# Fitting a minibinder to the BTB domain of BTBD17

How can a small helical protein cover a surface where oily and aromatic side chains lie among charges and exposed backbone groups? Burying the nonpolar parts releases water, but every polar group buried with them needs a new partner. That was the problem posed by this site on the BTB domain of human BTB/POZ domain-containing protein 17.

Target sequence: SDVVLRVQAAGTDEVRVFHAHRLLLGLHSELFLELLSNQSEAVLQEPQDCAAVFDKFIRYLYCGELTVLL

Starting minibinder, 93 residues: MLLAKIAIEIVRGLIVRARASGSTEIARMLVEQFGDTRRMLESVIARLRARIAADPDDEADRRMLREATSLYNELMRLRGPVEAIRERAERNN

The two are predicted to dock like this:
């Protein structure tokens, strides 16, 4: 892990912490590439419904893309 | 709405890969990702509509609803391609 994502559900004090890899996130999202270009930590403010499923989205990046290549 | 934008990027990428390879595994992943993204956006929109009904003058919520709706419409324009790939994968199984 070379980057930390802190996702705060908007309007709450709830924060979820995810450890990830800059290269994997950037390969699949230009938005992540730009966000993480000069820093190893990012804070995201997301709607409560999006923040609650963010773990699943990260898993899609890791599991789905890597598995598909096989 | 960064997460929704990323989810749509992933769906677009899976469509390209499924067309290029014909893989039933890619097709299954595409259908799952599309459905999860659709349900997430529907949930966001439903919550925003409820919040706006309770406080109609909240400009931030109205702006967010407009963005979420635009992203939902963008995702739904991919529904045809996703269905075509699913149907092809089922014929080839």
């Amino acid at each position: 892990s070379d980057v930390v994502l802190r996702v705060q559900a908007a309007g709450t004090d709830e924060v979820r912490v995810f450890h990830a890899h800059r290269l994997l996130l950037g390969l699949h999202s230009e938005l992540f590439l730009e966000l993480l270009s000069n820093q190893s930590e990012a804070v995201l403010q997301e709607p409560q419904d999006c923040a609650a499923v963010f773990d699943k989205f990260i898993r899609y990046l890791y599991c789905g893309e890597l598995t598909v290549l096989l | 709405m960064l997460l929704a934008k990323i989810a749509i990027e992933i769906v677009r990428g899976l469509i390209v890969r499924a067309r290029a390879s014909g893989s039933t595994e890619i097709a299954r992943m595409l259908v799952e990702q599309f459905g999860d993204t659709r349900r997430m956006l529907e949930s966001v929109i439903a919550r925003l509509r409820a919040r706006i009904a309770a406080d109609p003058d909240d400009e931030a919520d109205r702006r967010m609803l407009r963005e979420a709706t635009s992203l939902y419409n963008e995702l739904m324009r991919l529904r045809g391609p996703v269905e075509a790939i699913r149907e092809r994968a089922e014929r080839n199984n």

All the structures and binding outcomes here came from computation, and none was measured. The starting design had no reliably predicted position on the target, and it served as the first running best.

## p.Glu25His

The change p.Glu25His, in the binder's second helix, brought a predicted gain and was kept. The binder now took up a defined position, with His25 lying against target Thr67 and hydrogen bonding to it. A mostly neutral ring may have been easier to accommodate there than a carboxylate, although the glutamate had no dependable contacts for comparison.

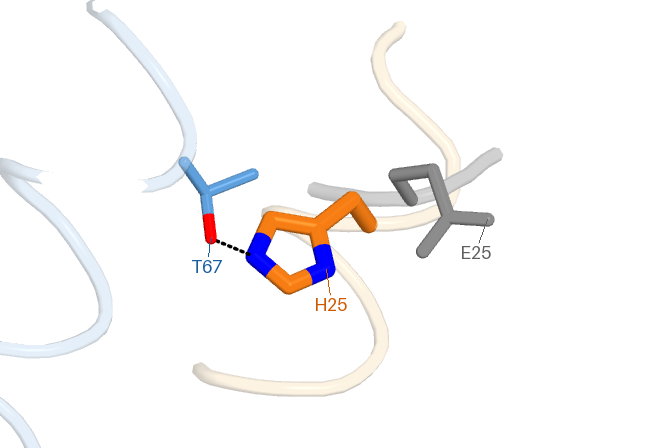
The change p.Glu25His beside target Thr67, with the old side chain in gray, the new one in orange and the target in blue. Each close-up shows one of several predicted models, with close polar atoms joined by dashes; only those that persist from model to model count as bonds in the text.

## p.Leu2Phe

In the first helix, p.Leu2Phe left predicted binding essentially unchanged and was set aside. Leucine had rested against target Leu31 and Leu44, with a backbone hydrogen bond to Glu46. Phenylalanine preserved these and also reached target Phe32 and Leu35, but binder Gln33 lost touch with target Tyr60. The two effects may have cancelled.

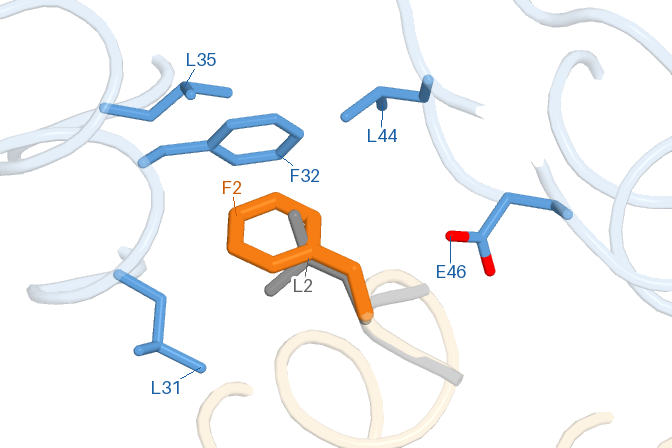
The change p.Leu2Phe among target Leu31, Phe32, Leu35, Leu44 and Glu46.

## p.Met1Trp

At the binder's amino terminus, p.Met1Trp caused a large predicted loss. Methionine had leaned on target Pro47, whereas the tryptophan design could not be placed with confidence. Perhaps the rigid indole could not fit where a flexible chain had. Methionine stayed.

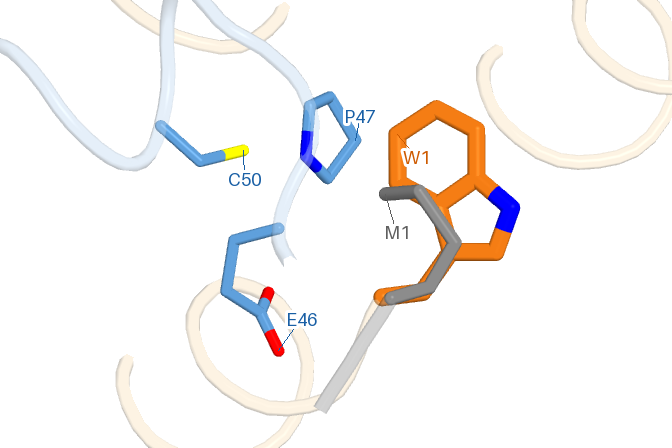
The change p.Met1Trp near target Glu46, Pro47 and Cys50.

## p.Met1Asp, p.Leu2Tyr, p.Glu9Thr and p.Ser43Met

Together, p.Met1Asp, p.Leu2Tyr, p.Glu9Thr and p.Ser43Met gave a large predicted loss and were dropped. The first two put polar groups where the binder had met target Pro47, Leu31 and Leu44. The others replaced hydrogen-bonding side chains: Glu9 in the first helix had engaged target Ser29 and the Glu30 backbone, and Ser43 in the second had engaged target Asp49. No clear complex emerged, and no single change could be blamed.

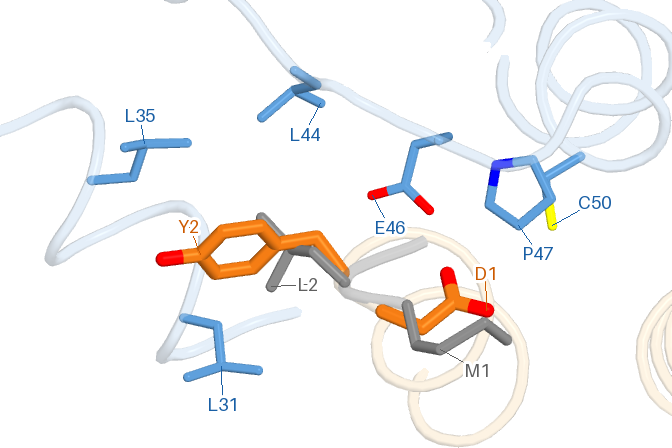
The changes p.Leu2Tyr and p.Met1Asp with target Leu31, Leu35, Leu44, Glu46, Pro47 and Cys50.

## p.Glu32Lys

Reversing a charge in the second helix with p.Glu32Lys produced a predicted gain and a new running best. Glutamate had both touched target Tyr60 and hydrogen bonded to it, while lysine kept only the touch. Lysine's long hydrocarbon stem can lie comfortably along an aromatic ring, but the contacts alone did not explain the improvement.

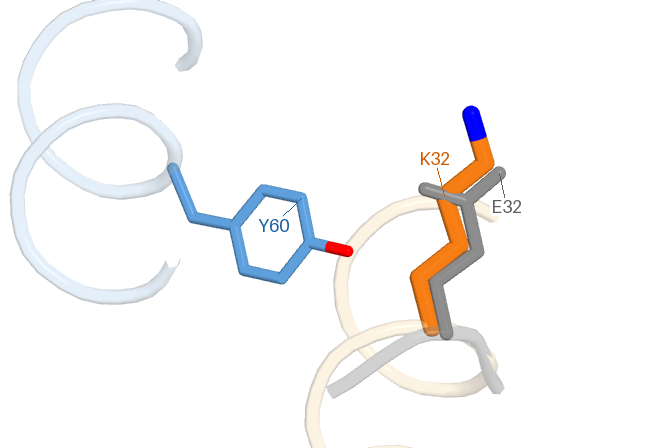
The change p.Glu32Lys next to target Tyr60.

## p.Glu9Arg

Reversing a charge in the first helix with p.Glu9Arg led to a large predicted loss. Binder Glu9 had sat near the like charge of target Glu30, so arginine might have seemed attractive. Yet the glutamate also hydrogen bonded to target Ser29 and the Glu30 backbone, and lay against Leu31. With arginine, the binding arrangement became uncertain. Accepting hydrogen bonds probably mattered more than avoiding repulsion, and Glu9 remained.

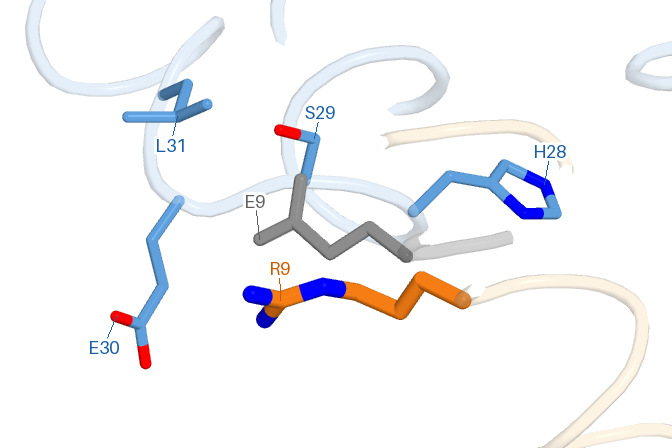
The change p.Glu9Arg alongside target His28, Ser29, Glu30 and Leu31.

## p.Arg17Ile

Further along the first helix, p.Arg17Ile resulted in a large predicted loss and was discarded. Arginine had formed a salt bridge with target Glu65, and the isoleucine design found no settled position. A short, branched hydrocarbon offers neither the charge nor the reach for that pairing, which plausibly accounted for the result.

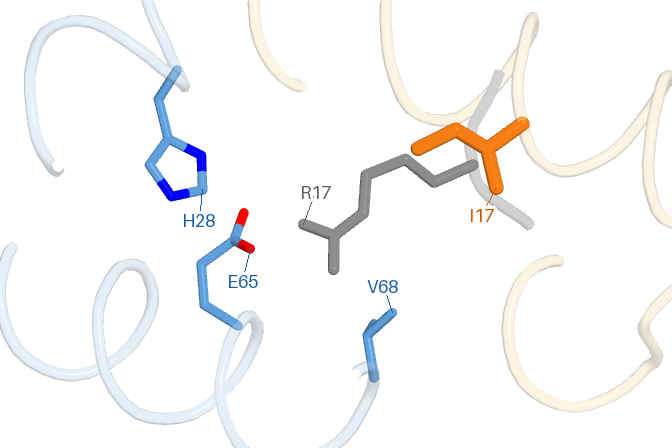
The change p.Arg17Ile with target His28, Glu65 and Val68.

## p.Met29Leu

With p.Met29Leu, in the second helix, came a predicted gain that was carried forward. Methionine had contacted target Gly64, whereas leucine nestled against Tyr60 and Cys63. Elsewhere, binder Lys5 reached target Leu31, and binder Arg17 and His25 hydrogen bonded to the backbones of target Gly64 and Cys63, respectively. The compact, branched side chain seemed to let both helices sit more snugly.

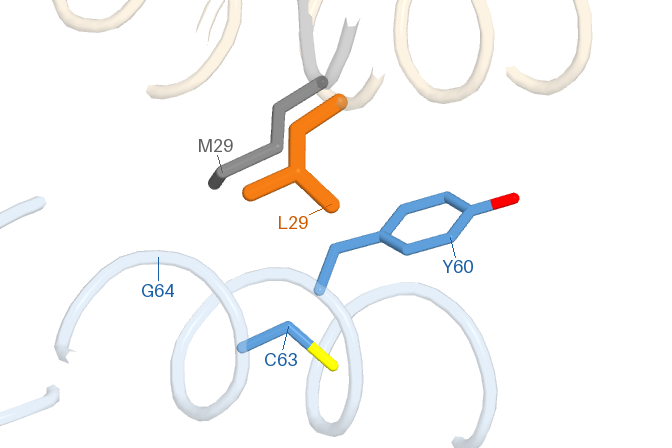
The change p.Met29Leu beside target Tyr60, Cys63 and Gly64.

## p.Ile6Leu, p.Arg17His, p.Gln33Trp and p.Val44Asn

The design combining p.Ile6Leu, p.Arg17His, p.Gln33Trp and p.Val44Asn suffered a large predicted loss, so the running best stood. In the first helix, Ile6 had met target Leu31 and Phe32, and Arg17 had held Gly64 and Glu65. In the second, Gln33 had faced target Phe57 and Tyr60, and Val44 had touched Asp49. Afterwards, no trustworthy placement remained. Crowding by tryptophan and removal of the salt bridge were both plausible causes, but could not be separated.

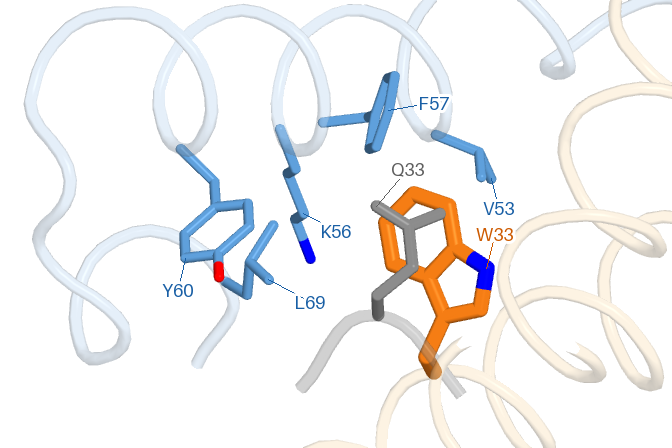
The change p.Gln33Trp among target Val53, Lys56, Phe57, Tyr60 and Leu69.

## p.Thr37Ala

On its own, p.Thr37Ala in the second helix gave a large predicted loss and was not adopted. Threonine had only grazed target Phe57, and alanine made fuller contact with that ring. Meanwhile, neighbouring binder Asp36 lost its salt bridge to target Lys56. That may have contributed, though the contacts did not readily explain so large an effect.

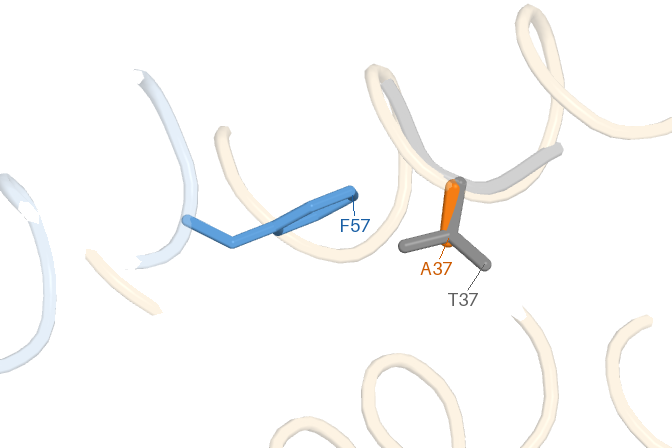
The change p.Thr37Ala next to target Phe57.

## p.Leu3Val, p.Glu9Leu, p.Ser43Lys and p.Val44Glu

For p.Leu3Val, p.Glu9Leu, p.Ser43Lys and p.Val44Glu, the predicted loss was large, and none was retained. Leu3, early in the first helix, had fitted against target Glu46, Cys50 and Phe54, a span that valine might not fill. Leucine at position 9 could not reproduce glutamate's side-chain hydrogen bonds. Binder positions 43 and 44 had both touched target Asp49, which could repel a new glutamate. With no convincing complex, these remained possibilities.

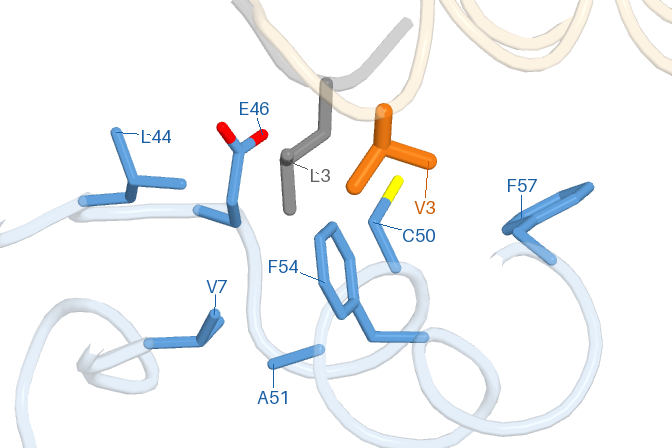
The change p.Leu3Val amid target Val7, Leu44, Glu46, Cys50, Ala51, Phe54 and Phe57.

## p.His25Ala

Trimming the second helix with p.His25Ala meant a predicted loss, and histidine was kept. In the running best, His25 hydrogen bonded to the backbone of target Cys63, whereas alanine simply rested on Thr67. Since histidine had also outperformed glutamate, this position appeared to prefer a side chain able to donate a hydrogen bond.

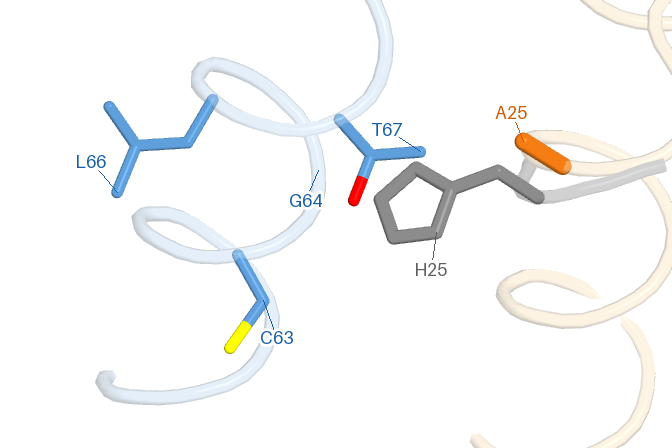
The change p.His25Ala near target Cys63, Gly64, Leu66 and Thr67.

## p.Leu2Phe and p.Ser43Ala

Pairing p.Leu2Phe with p.Ser43Ala yielded a predicted gain, and both entered the running best. Phenylalanine again added target Phe32 and Leu35 to leucine's contacts. Alanine stayed against target Asp49 but gave up serine's hydrogen bond. Alanine favors helices, which may have helped. However, the earlier neutral result for p.Leu2Phe came before binder Lys32 and Leu29 were present, so the credit could not be assigned cleanly.

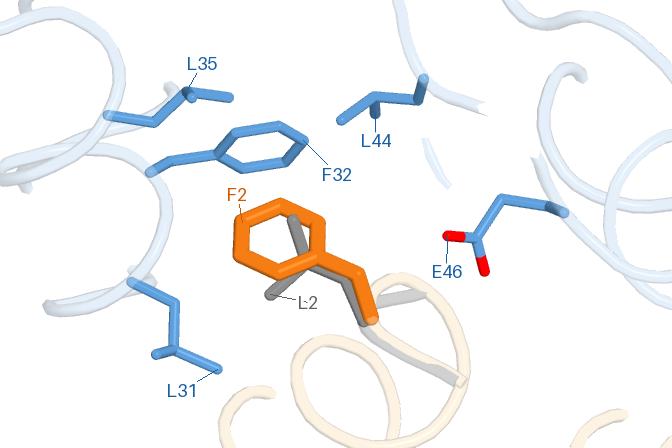
The change p.Leu2Phe with target Leu31, Phe32, Leu35, Leu44 and Glu46.

## p.Ile6Ala, p.Gly13Ser, p.Gln33Ala and p.Thr37Ala

Across both helices, p.Ile6Ala, p.Gly13Ser, p.Gln33Ala and p.Thr37Ala delivered a predicted gain, and all were kept. Ala6 retained target Phe32 and exchanged Leu31 for Phe54. Ser13 hydrogen bonded to target His28, where glycine had made no lasting contact. Ala33 still met target Phe57 and Tyr60, and Ala37 settled against Phe57. Binder Leu3, Glu9 and Arg17 gained contacts with target Val7, the Leu31 backbone and His28, respectively, while binder Val44 left target Asp49.

The salt bridge from binder Asp36 to target Lys56 vanished, just as with p.Thr37Ala alone, so it was evidently dispensable in this setting. Shrinking several side chains at once may have allowed a fit that shrinking one could not.

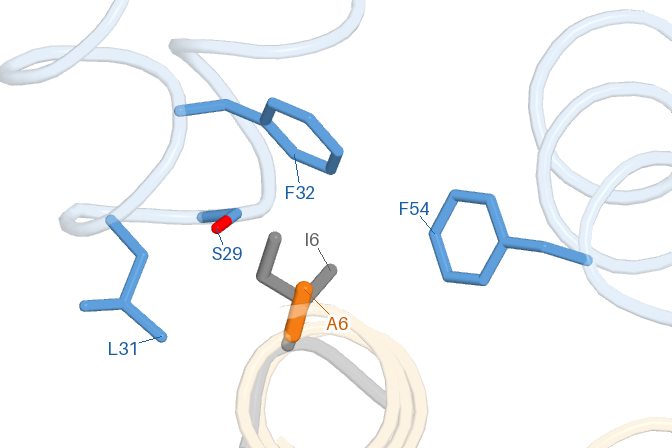
The change p.Ile6Ala among target Ser29, Leu31, Phe32 and Phe54.

## p.Ile10Gln and p.Asp36Pro

Introducing p.Ile10Gln and p.Asp36Pro ended in a large predicted loss, leaving the running best in place. In the first helix, Gln10 touched target Phe57 instead of isoleucine's partner, Leu61. In the second, Pro36 kept target Phe57 but lost aspartate's contact and hydrogen bond with Tyr60. Other contacts were both gained and lost, with binder Ala33 also leaving Tyr60. Burying an amide or straining a helix with proline could each have been costly.

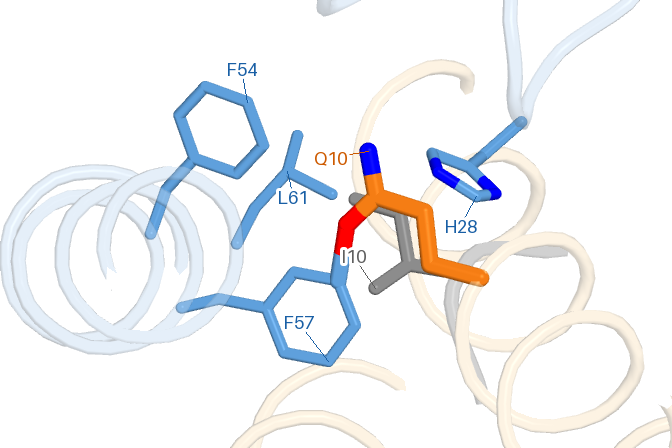
The change p.Ile10Gln near target His28, Phe54, Phe57 and Leu61.

## p.Ala4Arg and p.Glu9Asp

Within the first helix, p.Ala4Arg and p.Glu9Asp incurred a large predicted loss and were rejected. Alanine had just brushed target Cys50, while arginine lay against both Pro47 and Cys50. Asp9 kept the hydrogen bond to target Ser29 but lost those to the Glu30 and Leu31 backbone. Among other shifts, binder Lys5 left target Leu31 and binder Ala6 left Phe54. Aspartate was probably too short despite its matching charge, although arginine may have shared the blame.

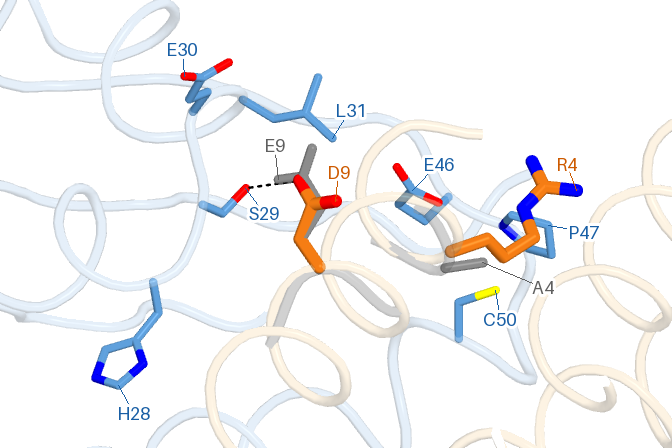
The changes p.Glu9Asp and p.Ala4Arg with target His28, Ser29, Glu30, Leu31, Glu46, Pro47 and Cys50.

## The resulting design

The best design overall carried p.Leu2Phe, p.Ile6Ala, p.Gly13Ser, p.Glu25His, p.Met29Leu, p.Glu32Lys, p.Gln33Ala, p.Thr37Ala and p.Ser43Ala. It showed a large predicted gain over the start and a confidently modelled interface.

Final sequence: MFLAKAAIEIVRSLIVRARASGSTHIARLLVKAFGDARRMLEAVIARLRARIAADPDDEADRRMLREATSLYNELMRLRGPVEAIRERAERNN

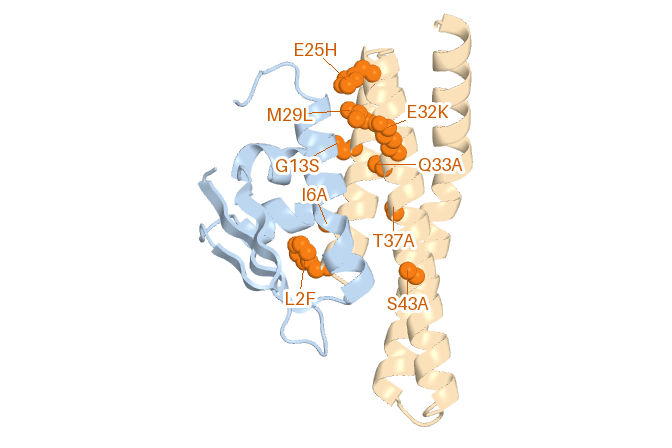
The whole final complex, with the target in pale blue, the binder in pale orange and side chains that differ from the start as orange spheres.

## What this target asked of a binder

The predictions favored two helices presenting a largely nonpolar face. At one end, binder Phe2 covered target Leu31, Phe32, Leu35 and Leu44, while binder Leu3 reached Val7, Cys50 and Phe54. Further along, binder Ile10, Leu29 and Met40 supplied hydrophobic contacts with target Leu61, Tyr60 and Phe57, respectively. Opposite the target's aromatic rings, alanines at binder positions 6, 33 and 37 were favored as a group, together with Ser13 beside target His28.

Around that face, the predictions favored polar side chains with suitable reach: glutamate at binder position 9 for target Ser29 and the adjoining backbone, arginine at 17 for target Glu65, and histidine at 25 for the target's Cys63 backbone.

They disfavored every design that replaced Glu9 or Arg17, as well as tryptophan at position 1 and alanine at 37 on its own. Bulk at 33, a polar residue at 10 and proline at 36 also looked worth avoiding, although each appeared only alongside other changes.